Fitting a nanobody to a calcineurin-like phosphoesterase

A phenylalanine on a target loop offers its ring to the binder, between a tryptophan and a strand with an open backbone edge. The target is a calcineurin-like phosphoesterase domain-containing protein from Paenibacillus baekrokdamisoli, and the binder is a nanobody. All structures and binding outcomes here are computed predictions, not measurements.

Target sequence: MHSSGGLFHVPLCIIIGFPFFHEDSHHIYVHAGLNPQYENWKEQTKHEFMYIKEPFLNHPTTVDKIVVFGHTKAMDIHGKADVWFGGDKIGIDGGCAYGLQLNCLEIRGKNDYAVYSVNCSHHEQPSEADGIVLKKR

Starting nanobody: EVQLQESGGGLVQAGGSLRLSCAASGSISSIHEMGWYRQAPGKQREVVAVILPGGIRAYVDSVKGRFTISRDNAKNTVYLQMNSLKPEDTAVYYCNVAFDPRGLDQEWGKGTLVTVSS

Folding the sequences together gives this model.
Amino acid sequence: MHSSGGLFHVPLCIIIGFPFFHEDSHHIYVHAGLNPQYENWKEQTKHEFMYIKEPFLNHPTTVDKIVVFGHTKAMDIHGKADVWFGGDKIGIDGGCAYGLQLNCLEIRGKNDYAVYSVNCSHHEQPSEADGIVLKKR
Amino acid sequence: EVQLQESGGGLVQAGGSLRLSCAASGSISSIHEMGWYRQAPGKQREVVAVILPGGIRAYVDSVKGRFTISRDNAKNTVYLQMNSLKPEDTAVYYCNVAFDPRGLDQEWGKGTLVTVSS
């Protein structure tokens, strides 16, 4: 992973793109999550990548990487719009469409994170979503 | 049933340091995420730092490199070492502790005031 002085905000769905997930050395990025019942998580259905909540949210993952996900807003997970750090998974959806927050997770390395948030009352736009900043260099 | 006791706040000059502590006591089955949040006058509460049992740490960008979160699992205590303090760090700092992996069962401290004078 590269880290530089530049910072950009990109919605999670744009980062994941085709084929519905993105993977680096320590993280798996998906829109909604991973079904822990699959031995090979890449074989789960498109619907699961896009919409899963349970059993993903309430069970340990079966992968050796941290799963970064959206779709389910953090307020519904831990009672705060702030990014949720679950240990094996990170929920970034701040619920901007509901007037809460737009979150940005900066990944600087394994277990080395920074967070940013902005209030959505002044920046609310239907197409915007929470994002991840992967520092270059 | 669970009580969070915060300490370490106060008045300090810019460039100074403070160490906040928050101890959890009472009927505690397990502790997962522990964290510090702050609310400045007229602003929304924001996350400052969080720490997990496995050592994962996250910080709001404005404090990274200056603040360090740590925990003592034997004492059920989380700390925030705050160095190179700036006037914009002035806020009420709140401890938050989660008692399950998802964070559904959690408690908040009552807050401790940190004032950084220029």

Numbering runs sequentially along each chain, not by an antibody scheme. Initially, the binder's CDR2 covers that phenylalanine, target F85, and pairs with the target strand at Y113 and V115. CDR3 reaches target N58, I77 and W84. Each step mutates the template, meaning the best design so far.

1. What do A58->Y in CDR2 and Q106->T in CDR3 do? The calculation strongly disfavors them. Binder A58 lies against target F85 and Y113, while Q106 hydrogen-bonds to target H78 and K80. The variant cannot be placed reliably, so crowding by tyrosine and the shorter reach of threonine are only possible causes.

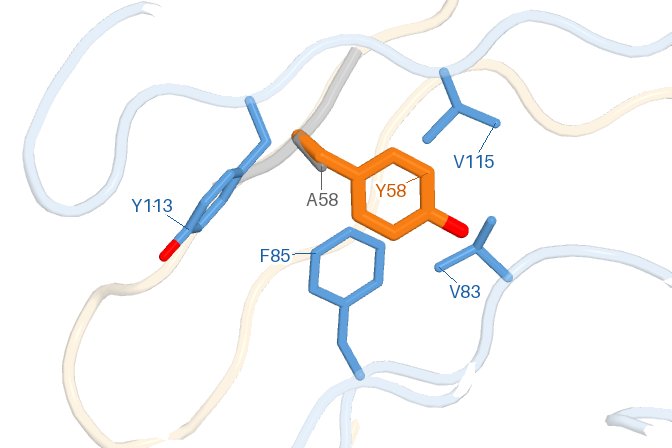
A58->Y near target F85, Y113 and V115, with the old side chain gray, the new one orange and target residues blue. Throughout, dashed lines are the polar contacts of just the one model drawn; the description keeps to bonds found in a majority of the models.

2. How do G55->D and Y59->L in CDR2 fare? They are predicted to impair binding. Binder L59 keeps the backbone pairing with target V115 but loses it with Y113, and D55 only grazes target N111. New hydrogen bonds form elsewhere, but binder R102 loses those to target D76 and W84, and the losses may outweigh the gains.

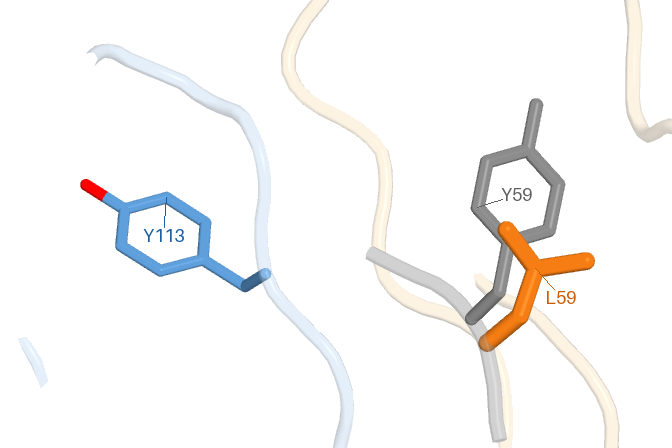
Y59->L beside target Y113.

3. What if two arginines become asparagines, R57->N in CDR2 and R102->N in CDR3? Predicted binding is severely impaired. Binder R57 has little contact, but R102 forms a salt bridge with target E54, hydrogen-bonds to N58, D76 and W84, and rests on I77. No dependable complex emerges, plausibly because asparagine lacks arginine's charge and reach.

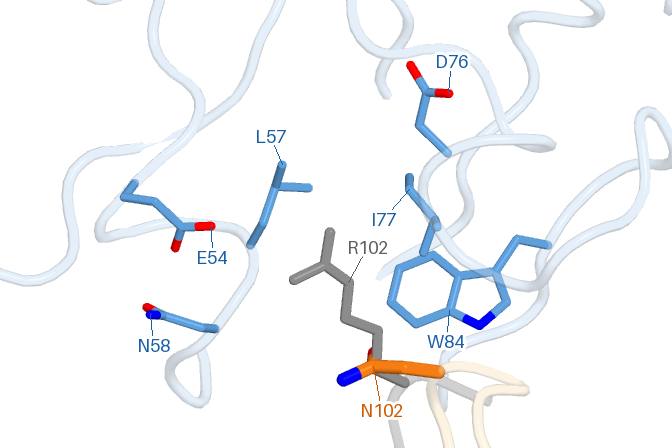
R102->N among target E54, N58, D76, I77 and W84.

4. Does CDR3 accept P101->A with R102->F? The pair is heavily disfavored by the calculation, with no trustworthy pose. Phenylalanine cannot replace the salt bridge to target E54. Binder P101 only brushes target W84, but removing its ring may loosen the loop.

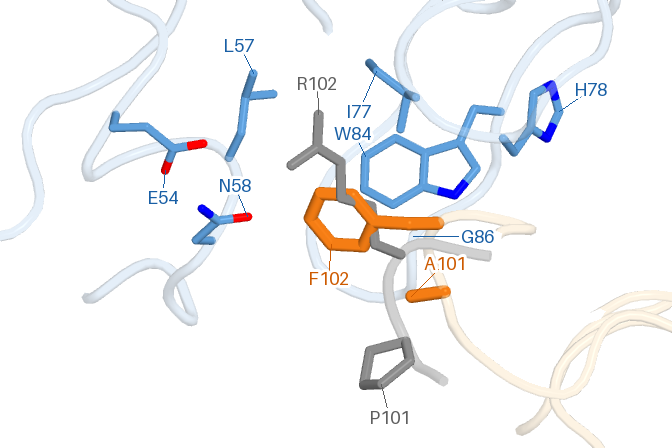
R102->F and P101->A near target E54, N58, I77 and W84.

5. What follows from V50->K and I56->M in CDR2? They are predicted to impair binding greatly. Binder V50 sits against target F85, and I56 against target N111 and Y113. The new contacts are uncertain, but burying a charge by the phenylalanine seems costlier than exchanging one nonpolar side chain for another.

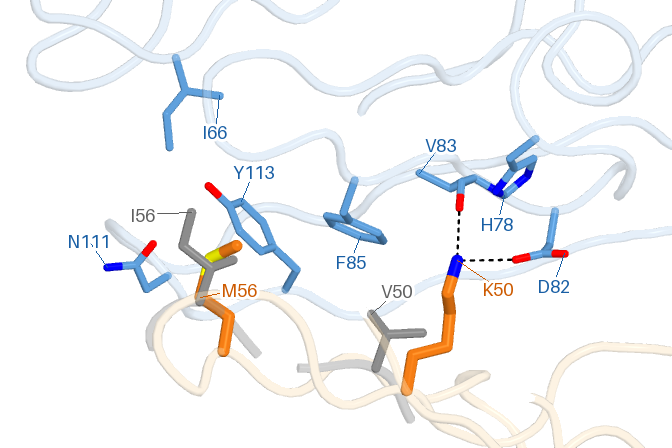
I56->M and V50->K with target F85, N111 and Y113.

6. How does the calculation treat R102->V with L104->I in CDR3? It disfavors them sharply and finds no settled arrangement. Binder L104 is only marginally in touch with target I77, so the likelier cause is valine's inability to make arginine's polar side-chain contacts.

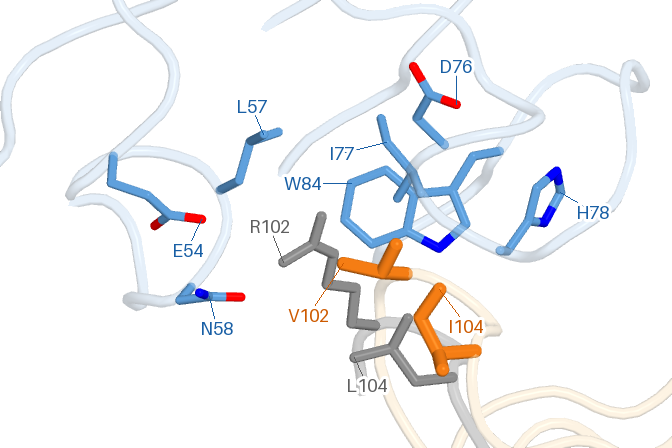
R102->V and L104->I, overlaid on the template's pose, near target E54, N58 and I77.

7. What about R57->T with R102->L? This pair is strongly disfavored by the calculation, and its placement is unresolved. Leucine could mimic arginine's hydrocarbon stem against target I77, but offers no charge to E54. The change at binder position 57 may also contribute.

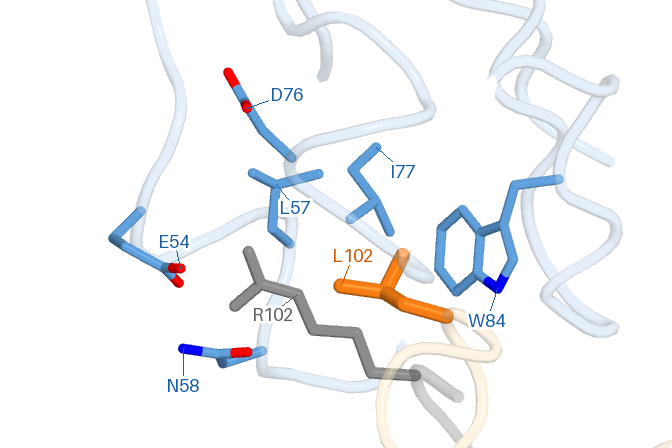
R102->L, overlaid on the template's pose, among target E54, N58 and I77.

8. What happens with R57->L and P101->E? Binding is predicted to suffer badly. Binder R57 skims target N111 and Y113, and P101 skims W84, yet the variant has no reliable pose even with R102 intact. Such light contacts do not explain the result, though these residues may shape their loops.

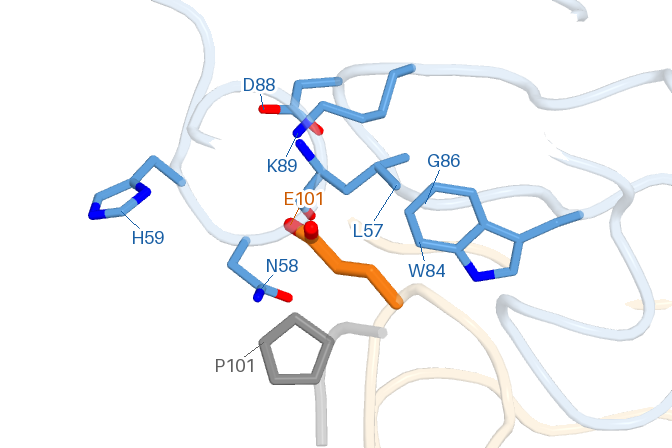
P101->E, overlaid on the template's pose, near target W84, D88 and K89.

9. How does R102->N fare alongside L104->F? The calculation strongly disfavors the combination and yields no credible complex. A larger nonpolar side chain near target I77 apparently cannot make up for the arginine's contacts, and it may add crowding of its own.

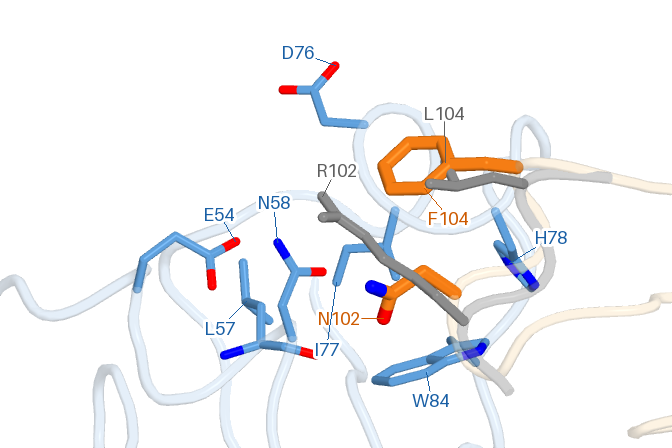
R102->N and L104->F, overlaid on the template's pose, near target E54, I77 and H78.

10. What comes of E33->R in CDR1 and Q106->E in CDR3? They are predicted to impair binding severely. Binder E33 lightly meets target H78, W84 and F85, where arginine may not fit. Glutamate at binder position 106 also lacks glutamine's side-chain donor for the target H78 backbone. Without a firm pose, both explanations are conjecture.

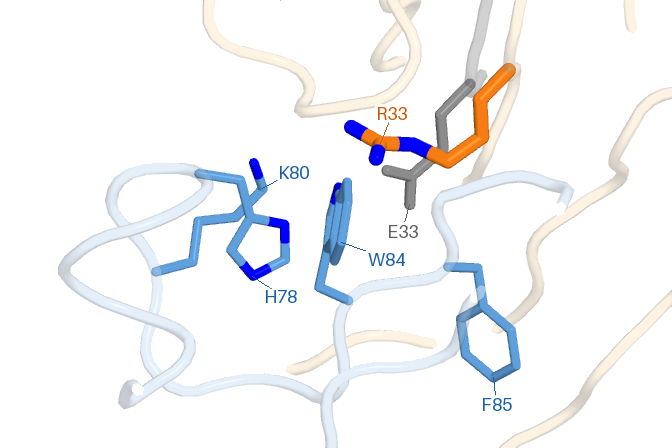
E33->R beside target H78, K80, W84 and F85.

11. What do H32->F in CDR1 and A58->V in CDR2 do? They are favored by the calculation and enter the template. Valine keeps alanine's contacts with target F85 and Y113 and also reaches V115. Binder F32 grazes target F85 and G86, where histidine had no stable contact. Better nonpolar filling may explain the gain, although binder V50 comes away from target F85 and I56 from Y113.

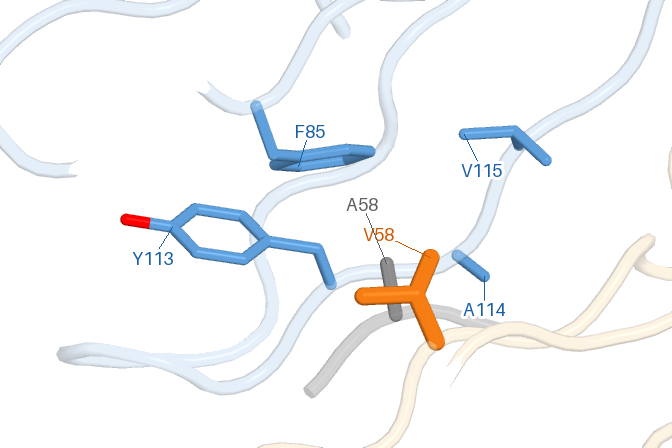
A58->V with target F85, Y113, A114 and V115.

12. How does this template respond to E33->V and V58->A? Predicted binding is greatly impaired, and no clear pose remains. Alanine presumably gives up the contact with target V115. Because the starting design tolerates that alanine, suspicion also falls on losing binder E33, despite its faint contact with target F85.

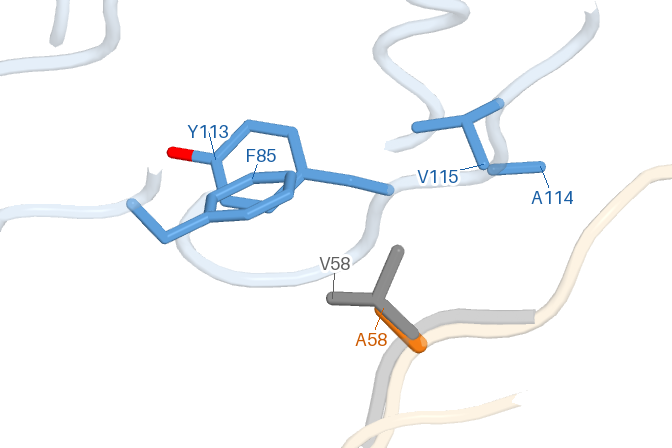
V58->A, overlaid on the template's pose, near target F85, Y113 and V115.

13. What is the effect of L52->W and I56->L in CDR2? The calculation disfavors them by a wide margin. Binder L52 rests on target F85, and I56 on target N111. The variant's geometry is uncertain, but tryptophan may be too bulky, and leucine's different branching may matter too.

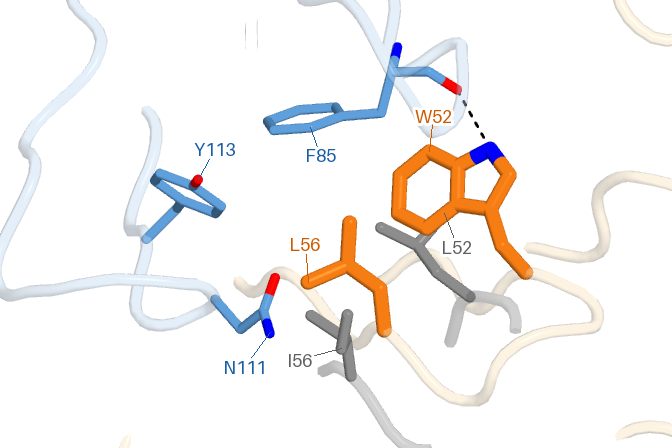
L52->W and I56->L near target F85, N111 and Y113.

14. What if bulk shifts within CDR2, through L52->V and V58->F? This is predicted to impair binding sharply, with no secure placement. Both template residues touch target F85. Shortening one may open a gap, while a ring at position 58 may crowd the site, as suggested in step 1.

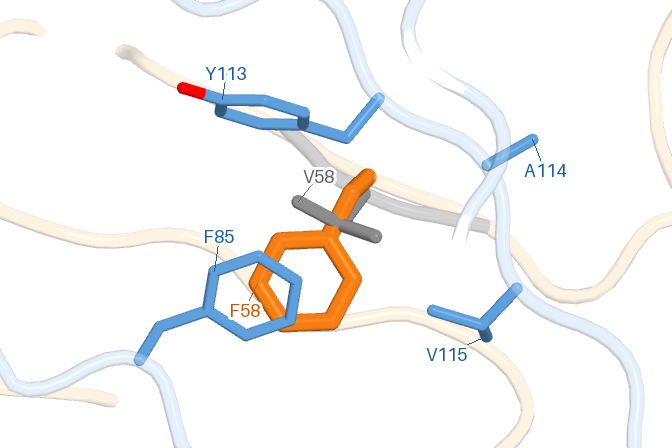
V58->F, overlaid on the template's pose, near target F85, Y113 and V115.

15. How do F32->R and L52->T fare? They are disfavored by the calculation. Binder R32 gains a hydrogen bond to the target G86 backbone, but T52 retains little of leucine's packing against target F85. Other contacts shift both ways. The new polar contacts seem not to repay uncovering the ring.

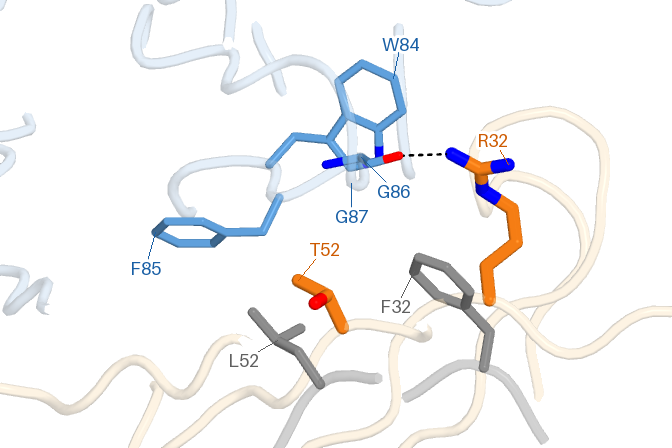
F32->R and L52->T along target W84, F85, G86 and G87.

16. What follows from G54->K in CDR2 and A98->Q in CDR3? They are predicted to improve binding, and both join the template. Neither original residue has a stable target contact. Now the backbones of binder K54 and R57 hydrogen-bond to target N111, and Q98 brushes target K80. Binder F32 settles on target G86 and I56 regains Y113, while some framework contacts go. Longer strand pairing, more than lysine's charge, may account for the gain.

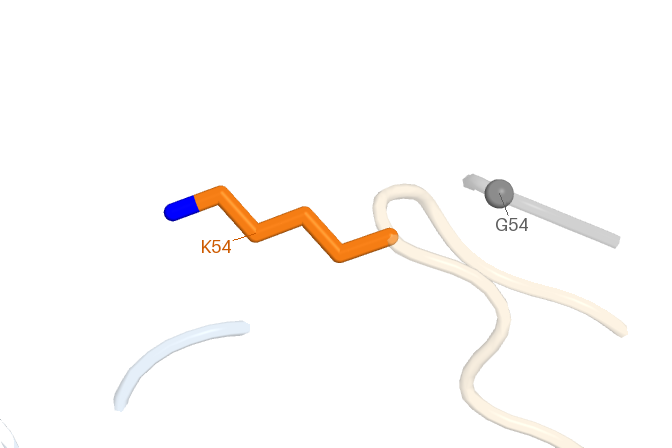
G54->K, with no target residue near enough to draw.

17. What happens with R57->Y and Y59->S in CDR2? The calculation strongly disfavors them. Both positions keep their backbone pairing along target N111, Y113 and V115, so the contacts do not explain the drop. Serine's weaker preference for strands is one possibility.

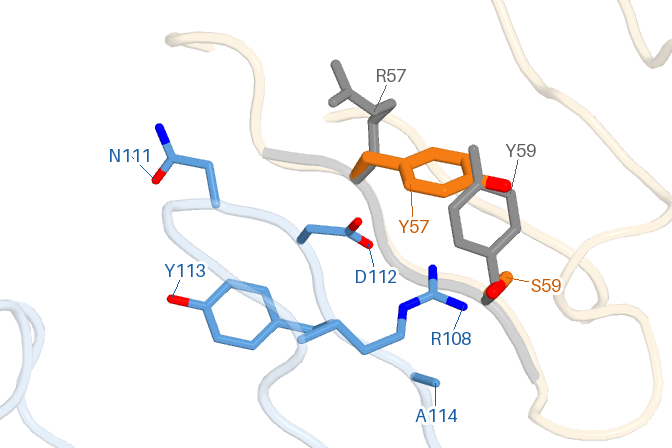
Y59->S and R57->Y near target R108, N111, D112 and Y113.

18. What do G55->D and Y59->L do on the present template? They are predicted to improve binding and are kept. Binder D55, like glycine, only skims target N111, and F32 gains contact with target G87. Unlike in step 2, L59 stays paired with both target Y113 and V115, perhaps because the intervening mutations steady the strand.

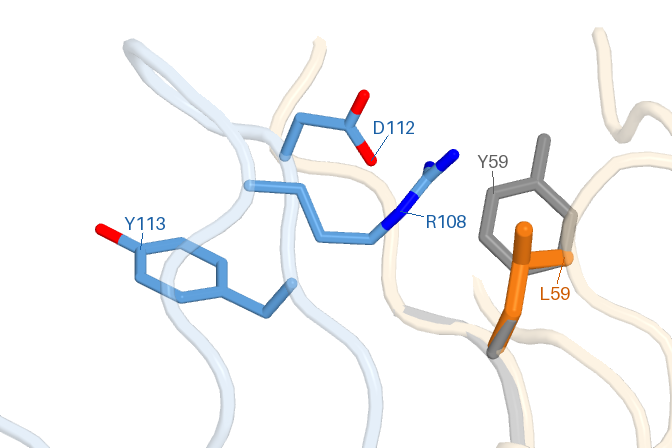
Y59->L near target R108, D112 and Y113.

The best design carries H32->F, G54->K, G55->D, A58->V, Y59->L and A98->Q, and the calculation favors it far above the start.

Final nanobody: EVQLQESGGGLVQAGGSLRLSCAASGSISSIFEMGWYRQAPGKQREVVAVILPKDIRVLVDSVKGRFTISRDNAKNTVYLQMNSLKPEDTAVYYCNVQFDPRGLDQEWGKGTLVTVSS

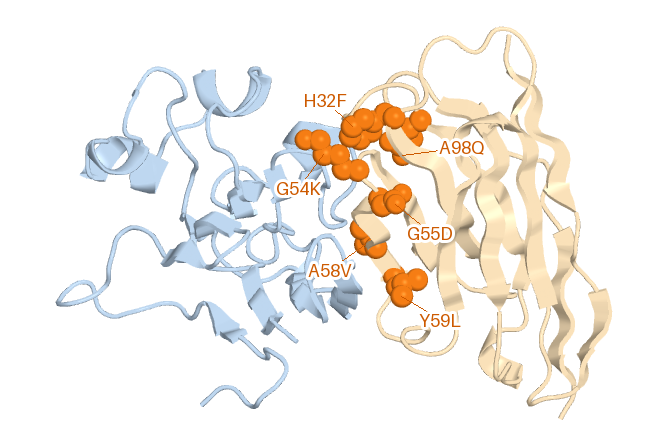
The final complex, with the target pale blue, the binder pale orange and the side chains that differ from the start as orange spheres.

For this target, the predictions favor a CDR2 whose backbone pairs with target N111, Y113 and V115 through binder positions 54, 57, 59 and 61. They also favor moderate nonpolar side chains: binder L52 and V58 on target F85, I56 on target Y113, and a ring at binder position 32 over target G86 and G87. In CDR3 they favor P101 by target W84 and a long, polar arginine at 102, which in the final model hydrogen-bonds to target N58 and lies against I77.

The predictions disfavor variants with aromatic bulk at binder position 52 or 58, a shorter side chain at 52 or lysine at 50, and every variant that replaces binder E33, R57, P101, R102 or Q106. All mutations come in pairs, so these single-position preferences are inferences. They also depend on context, since the same pair can be disfavored on one template and favored on another.